Mutations in an antibody Fv modelled against an ACT domain-containing protein

The target, an ACT domain-containing protein from Spirosomataceae: MYEQPQPDLPTLPSWQTVFQITGFDRLNFVGDVTNAIPQDEHCRILNLSFEADGVRAFGHLTVQTNDQQHFLLITRRLQSVKGLVSITQIN

The starting Fv, heavy and light variable domains: VH: QVQLQQSGAELVRPGTSVKVSCKASGYSSTSSTIQWIKQRPGQGLEWIGVIDIDSGITDYNANFKGKATLTADKSSSIVYMQLSSLTSDDSAVYFCARAIMTPNTAKYYWGQGTTLTVSS VL: DVVMTQTPLSLPVSLGDQASISCSSSQSLLHTNGNNMLHWYLQKPGQSPKLLIYKASNRASGVPDRFSGSGSGTYFTLKISRVEAEDLGVYFCSQQLQLPLTFGGGTKLEIK

Co-folded model of the target and the binder:
Amino acid sequence: MYEQPQPDLPTLPSWQTVFQITGFDRLNFVGDVTNAIPQDEHCRILNLSFEADGVRAFGHLTVQTNDQQHFLLITRRLQSVKGLVSITQIN
Amino acid sequence: QVQLQQSGAELVRPGTSVKVSCKASGYSSTSSTIQWIKQRPGQGLEWIGVIDIDSGITDYNANFKGKATLTADKSSSIVYMQLSSLTSDDSAVYFCARAIMTPNTAKYYWGQGTTLTVSS
Amino acid sequence: DVVMTQTPLSLPVSLGDQASISCSSSQSLLHTNGNNMLHWYLQKPGQSPKLLIYKASNRASGVPDRFSGSGSGTYFTLKISRVEAEDLGVYFCSQQLQLPLTFGGGTKLEIK
């Protein structure tokens, strides 16, 4: 018997992830980045800072998640944004 | 207690579709993702995909794109997996699972499995 | 995709023996937060997998201390210091560093 019933915690610890993101400067690139983050109680955008020069868009996105699985889901969605060149977790 | 209850065994013909359910019960405000895993007889585990119940957002293993479709009914906390164009390769036990992995805890809740047999 | 390779495929033992199972990954499983996102499961016949070890070396609740995990990066080991009958079954390693989640091919622990 290696698994036993356990009480659920009412609140789980959360953590912050800072993504450094580079993409092509195109209509709605930053909007598509923000739309990759689910709108629910498990994921929040804490900070968004992007610059663009007509060729490239780059910046940082800070998200707060409350478990690894949500982190993985948003990471995969960010990787699928059209025009993405690179994404790196820097913290 | 969080529990995952899956729908019962299915015996179906090739070329048809099937929809399997997974109901989450118990305290659920801490995580809303449900994963699906396939296990063919005597073989290992394959990850099919994940759905966030609250948002409906999904991701799929490339091997299951076009084969599996995940949906959720947020109000009832039921997740569905539809498998289409069934072949004998789809015969397997299918598990739903909820994994909560934080810096300090790991809790894993697996459904009992749903056996799918695709037979002519 | 991260490829997980697990050895041996079958591990026959006598009760009371030490057992050792290896798992390697095609890329490092070390998360930037310092954790190795490698987990071990035991699946007994007719049952769902059960978590044994998470993040390479942490025992899940209720798992006896005869189970230990070690390793980092791309190579990991699960050890059972004294095999008991209840330990028999198929062991899987898995990675949770990136999607798709992937699993080792399994190791069947069985009596000689």

The site considered here comprised helical residues Q68, Q69, H70, L72, L73, R76 and R77, strand residues W15 and Q89, and loop residues L12, P13, S14, D40, H42, N66, D67, I90 and N91. Binder residues are labelled heavy or light and numbered sequentially along each chain; residues without a chain label belong to the target. All structures and binding outcomes were computed, and none came from an assay. Each mutant was built on the best design so far, the template, and compared with it.

1. Light Q98A trimmed a CDR-L3 glutamine to a methyl group. The starting Fv had no reliable placement on the target, so the glutamine had no known partner. Predicted affinity was essentially conserved. The mutant did not settle on the target either, and the template was retained.

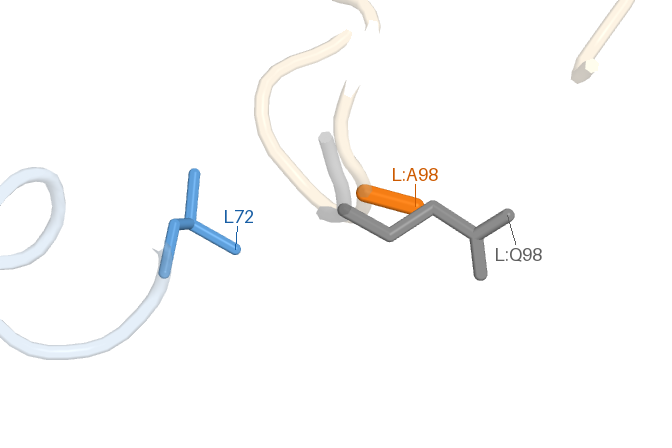
Light Q98A near target L72, with the old side chain gray, the new one orange and target residues blue, as in all the close-ups. Dashes in these pictures mark polar contacts in a single prediction; the text follows the consensus of the predictions, so the two can differ.

2. Heavy Y27S + heavy I100L + light L101S altered CDR-H1, H3 and L3, at residues with no assignable contacts. Binding was expected to decrease relative to the template. The placement remained uncertain. Two large hydrophobic side chains had become serines, which might have loosened the loops, but no single mutation could be blamed.

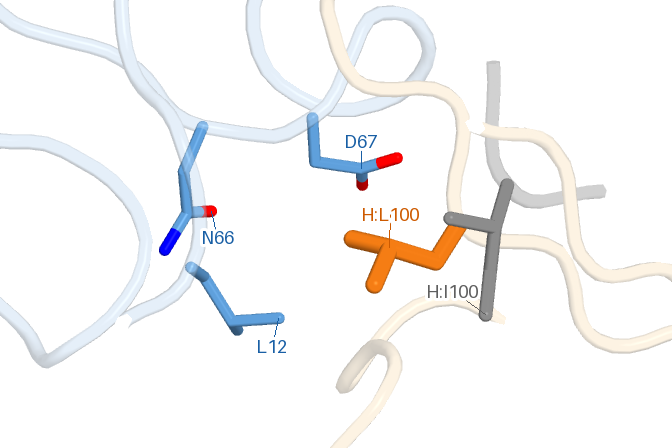
Heavy I100L with target L12, N66 and D67.

3. Heavy T33Q + heavy M101N + light T32L put amides into CDR-H1 and H3 and a leucine into CDR-L1, again without known partners for the old residues. Against the template, predicted binding was weaker. No dependable interface emerged to explain the loss.

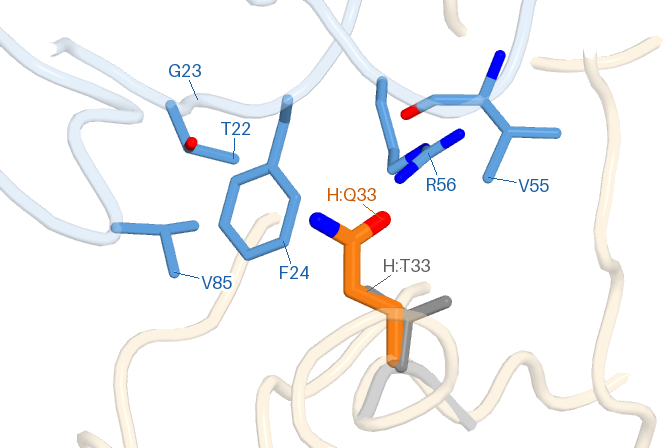
Heavy T33Q, with the old binder laid onto the new pose, beside target T22, F24, V55 and R56.

4. Heavy I57F + heavy N104R + light L99I brought an aromatic ring to CDR-H2, a positive charge to CDR-H3 and a β-branched side chain to CDR-L3. The original contacts were undefined. The combination weakened modelled binding, and the Fv still had no settled position from which to read a cause.

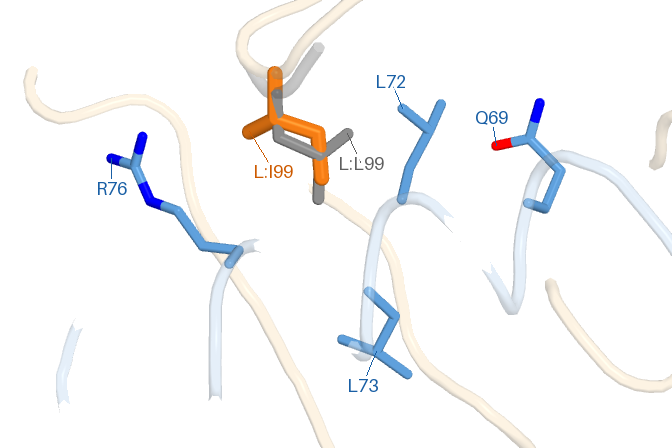
Light L99I with target Q69, L72, L73 and R76.

5. Heavy Y27R + heavy S32T + light L101I exchanged a CDR-H1 tyrosine for a charged residue and made conservative changes in CDR-H1 and L3, all at positions without established partners. Predicted affinity was compromised. The docking stayed ambiguous, leaving the result unexplained.

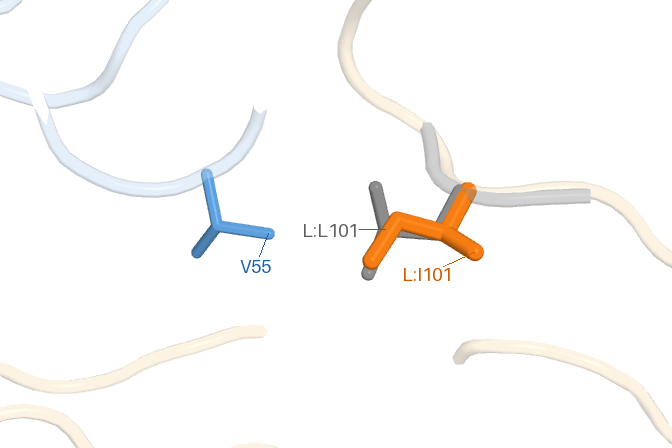
Light L101I near target V55, with the old binder laid onto the new pose.

6. Heavy Y27V + heavy S31L + heavy K107M placed aliphatic side chains in CDR-H1 and H3, where no contacts could yet be assigned. Binding was expected to fall, and again no clear pose formed. Every mutant lacking heavy Y27 had fared worse, but each carried other mutations, so a role for the tyrosine was only a possibility.

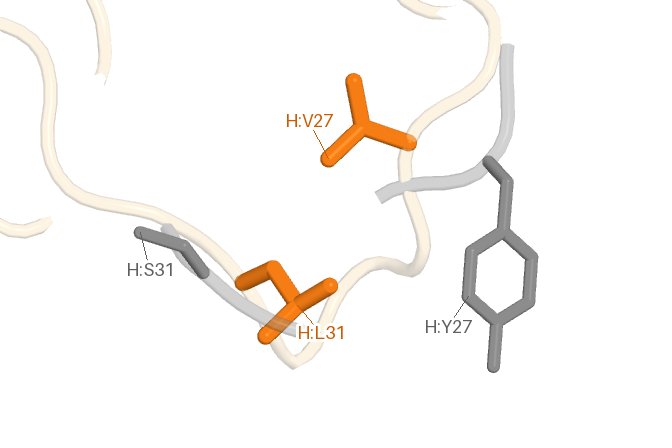
Heavy Y27V + heavy S31L, with the old binder laid onto the new pose and no target residue close enough to draw.

7. Heavy I100M + light H31D + light Q96N changed CDR-H3, L1 and L3 of the still unplaced Fv. Against the template, predicted binding was far stronger, and this mutant became the new template. The Fv now took up a defined position. Light N96 made a backbone hydrogen bond to Q68, heavy M100 grazed L12 and D67, and light D31 had no persistent partner. With so little direct contact, the mutations may have worked by shaping the loops, though their contributions could not be separated.

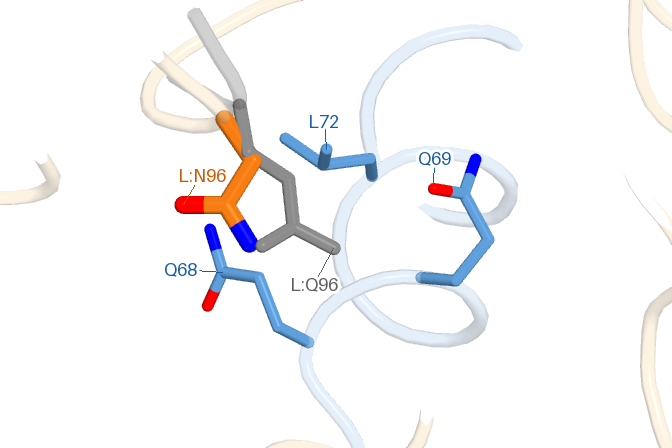
Light Q96N with target Q68, Q69 and L72.

8. Light L97Y enlarged a CDR-L3 leucine that only brushed Q68 and L72. It greatly weakened predicted binding, and the defined pose was lost. The leucine lay next to light N96, so a bulky phenol may have crowded the helix or distorted the loop that met Q68. A residue with little contact was evidently not always free to vary.

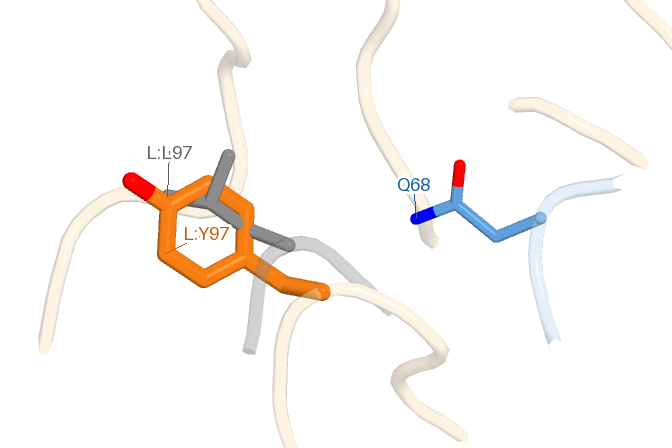
Light L97Y with target Q68.

9. Light T32F replaced a CDR-L1 threonine that lay against Q89 and hydrogen-bonded to both that residue and the backbone of N91. Predicted affinity improved, and the mutation was carried forward. The phenylalanine gave up both bonds and rested on Q89 and N91, while heavy A99 came into contact with Q69. A broad ring probably covered the target's C-terminal end better than a hydroxyl, whose exposed hydrogen bonds had to compete with water.

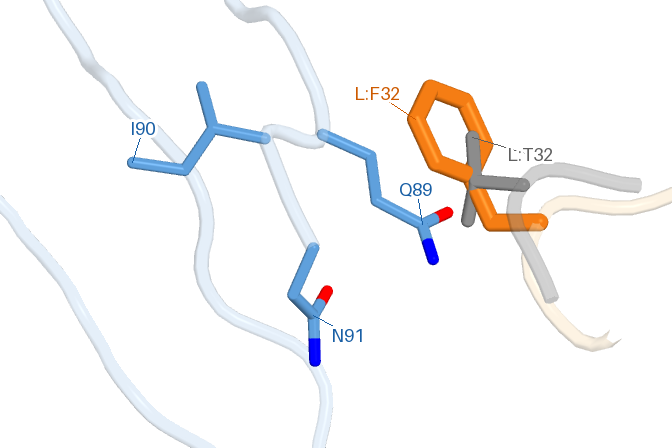
Light T32F with target Q89, I90 and N91.

10. Heavy N104D put a charge on a CDR-H3 residue that leaned against P13, with almost no change of shape. Binding was expected to increase, and this mutant became the template. The aspartate kept the P13 contact and formed no salt bridge. Around Q69, heavy V50 gained a contact, while heavy A99 lost its own and light N96 lost a hydrogen bond. The Fv seemed to have reseated slightly, but these exchanges did not clearly explain the gain.

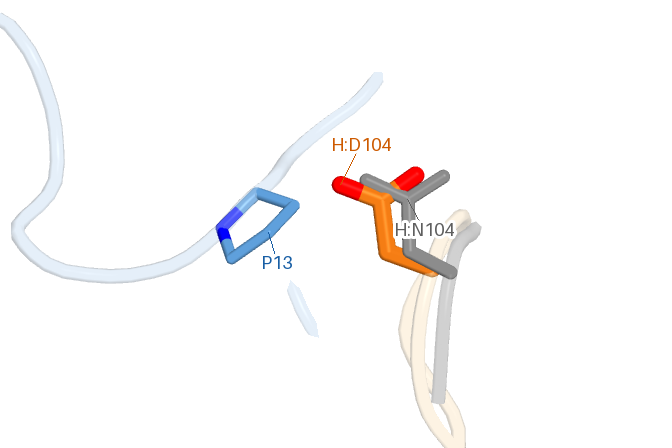
Heavy N104D with target P13.

11. Heavy T33L + heavy T105D + light Q98A changed a CDR-H1 threonine set against Q69 and H70, a CDR-H3 threonine with no steady partner, and a glutamine that just reached L72. Against the template, computed binding was weaker. The new residues had much the same partners, but heavy Q35 lost its hydrogen bond to Q69, and heavy V50 parted from Q69 and L73. The larger leucine may have propped the heavy chain off the helix, although it was not tested alone.

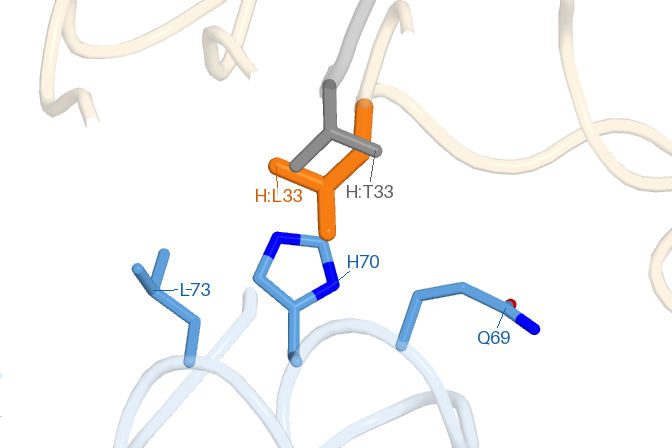
Heavy T33L with target Q69, H70 and L73.

12. Heavy S28T + heavy D54L + heavy P103K changed two residues in CDR-H1 and H2 that had no lasting contacts, along with a CDR-H3 proline nestled against P13 and W15. The combination weakened predicted binding. Heavy T28 skimmed E41, and heavy L54 skimmed D40, E41 and H42. The lysine held P13 but not W15, and heavy D104 left P13. Glancing contacts on the acidic loop apparently did not make up for a poorer CDR-H3 fit.

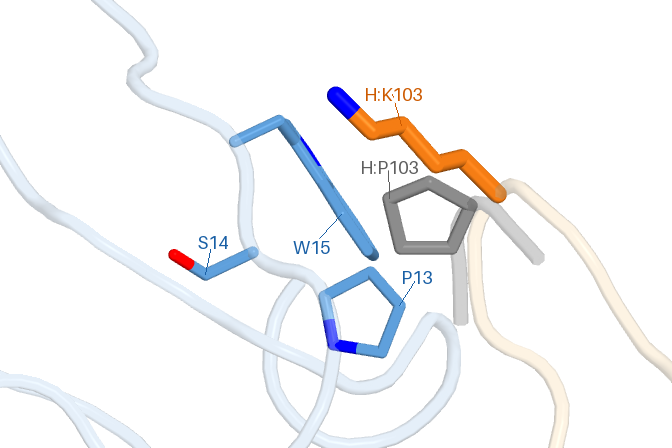
Heavy P103K with target P13, S14 and W15.

13. Heavy I57Y replaced a CDR-H2 isoleucine lying against R77. Predicted affinity was compromised. The tyrosine kept R77, reached P38 and hydrogen-bonded to the backbone of target N35, but heavy M101 lost its backbone hydrogen bond to D67. The longer side chain may have tilted the Fv, gaining contacts at the rim at the expense of the centre.

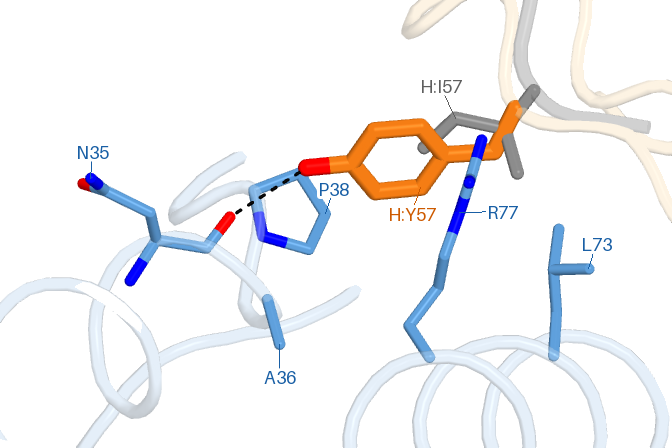
Heavy I57Y with target N35, P38, L73 and R77.

14. Heavy P103K, this time alone, removed the proline that sat against P13 and W15. Binding was expected to decrease. The lysine made only fleeting contact with P13, S14 and W15, and heavy D54 came close to the like charge of D40. This mutation was therefore enough to cause a loss, probably because proline both stiffened CDR-H3 and offered a compact nonpolar face to the two target rings.

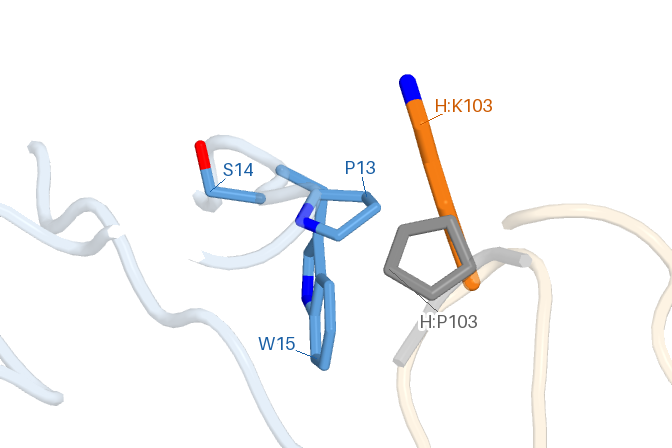
Heavy P103K as a single mutation, with target P13, S14 and W15.

15. Light F32S removed the ring that, in the current template, covered Q89, I90 and N91. Against the template, predicted binding was weaker. Serine touched Q89 and restored the hydrogen bonds that threonine had made. However, heavy P103 and heavy D104 lost P13, and heavy M101 lost its bond to D67. Both small hydroxyl residues had now fared worse than phenylalanine, suggesting that broad coverage here helped to seat the whole Fv.

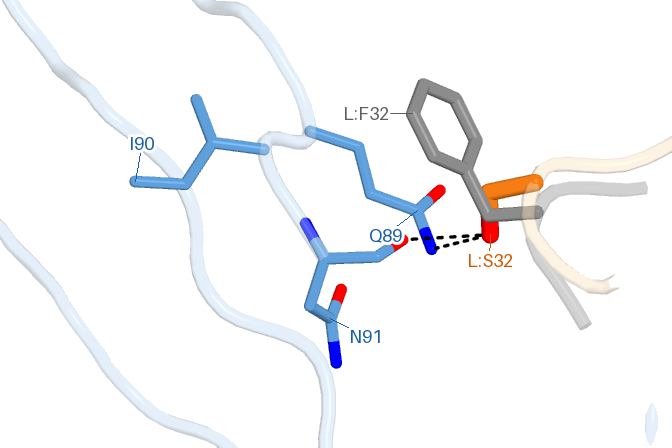
Light F32S with target Q89, I90 and N91.

16. Heavy D52N neutralized a CDR-H2 aspartate that lay close to the like charge of D40. It had no appreciable effect on predicted binding and was not carried forward. The asparagine lightly touched D40, H70 and L73. The repulsion had perhaps been mild, and the amide added no firm interaction.

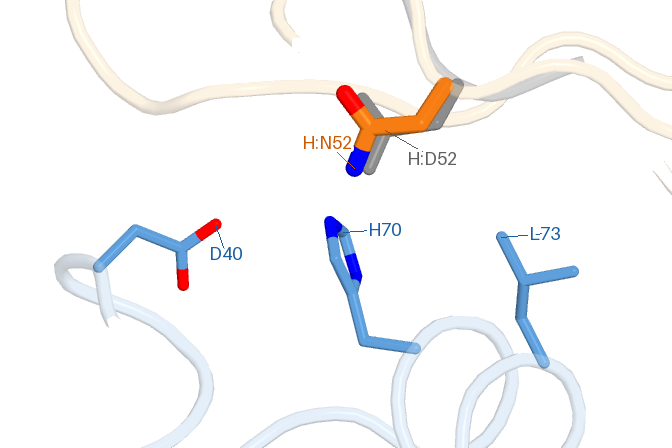
Heavy D52N with target D40, H70 and L73.

17. Heavy S31K replaced a CDR-H1 serine that hydrogen-bonded to D67. Predicted affinity was severely compromised. The lysine lay along E41, formed a salt bridge with it and made a backbone hydrogen bond to H42. Meanwhile the D67 bond was gone, heavy S32 lost its bond to H70, and heavy D54 approached D40. The long side chain seemed to have drawn CDR-H1 toward the acidic loop, away from a close fit that suited serine.

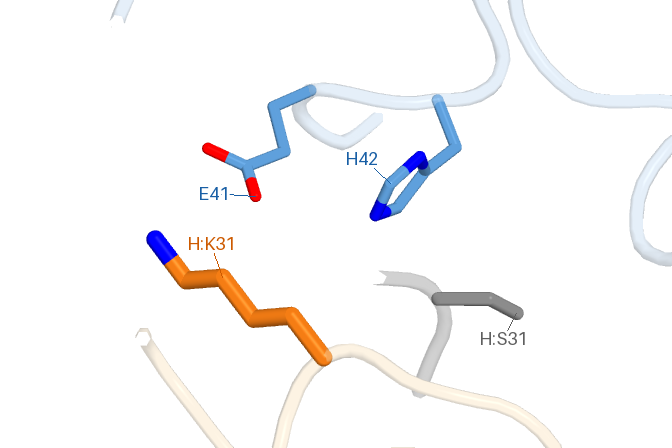
Heavy S31K with target E41 and H42, with the old binder laid onto the new pose.

18. Light M37H exchanged a CDR-L1 methionine that pressed against Q68 for an imidazole. Binding was expected to fall sharply. Histidine still touched Q68, but heavy M101 again lost its backbone bond to D67. A rigid, polar ring probably could not mould itself around Q68 as methionine had, although the size of the loss was hard to explain from the contacts alone.

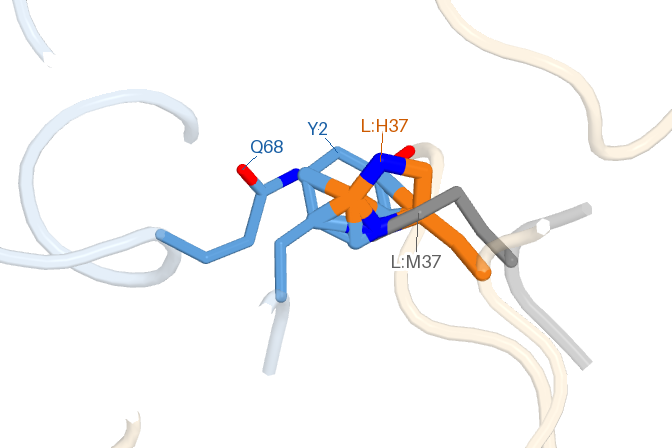
Light M37H with target Y2 and Q68.

The best design was mutant 10, which carried heavy I100M + heavy N104D + light H31D + light T32F + light Q96N. Its predicted binding was far better than that of the starting Fv, though its interface was modelled with only moderate confidence.

Its sequence: VH: QVQLQQSGAELVRPGTSVKVSCKASGYSSTSSTIQWIKQRPGQGLEWIGVIDIDSGITDYNANFKGKATLTADKSSSIVYMQLSSLTSDDSAVYFCARAMMTPDTAKYYWGQGTTLTVSS VL: DVVMTQTPLSLPVSLGDQASISCSSSQSLLDFNGNNMLHWYLQKPGQSPKLLIYKASNRASGVPDRFSGSGSGTYFTLKISRVEAEDLGVYFCSQNLQLPLTFGGGTKLEIK

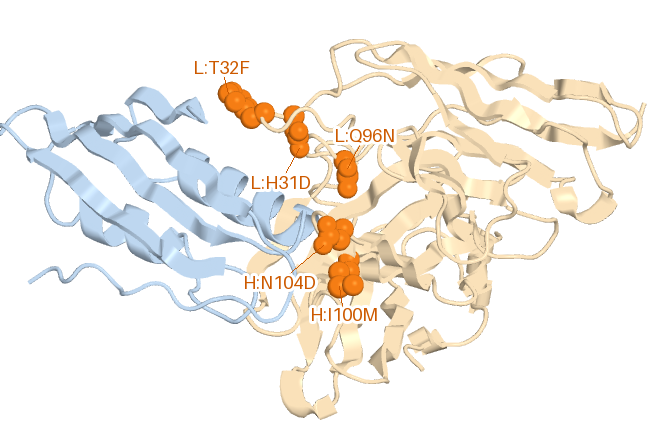
The final complex, with the target pale blue, the binder pale orange and the side chains that differ from the start as orange spheres.

The predictions favored a close fit around D67 to H70, at the start of the target helix. Heavy S31 and heavy S32 supplied short hydrogen bonds to D67 and H70, and heavy T33 and heavy Q35 met Q69. Backbone hydrogen bonds tied heavy M101 to D67 and Q68, and light N96 to Q68, with a flexible methionine preferred alongside at light 37. Further along the helix, aliphatic heavy V50, heavy I57 and light L99 covered L73, R77 and L72 respectively, while heavy D59 paired with R76, though these roles were mostly not tested singly. On the flanks, the models favored proline at heavy 103 against P13 and W15, aspartate over asparagine at heavy 104, and an aromatic ring at light 32 over Q89 to N91.

They disfavored tyrosine at light 97 or heavy 57, lysine at heavy 31 or 103, histidine at light 37, and a small hydroxyl residue at light 32. Removing the like charge beside D40 brought no predicted benefit. New hydrogen bonds or a salt bridge at the rim did not pay when the bonds around D67 were lost.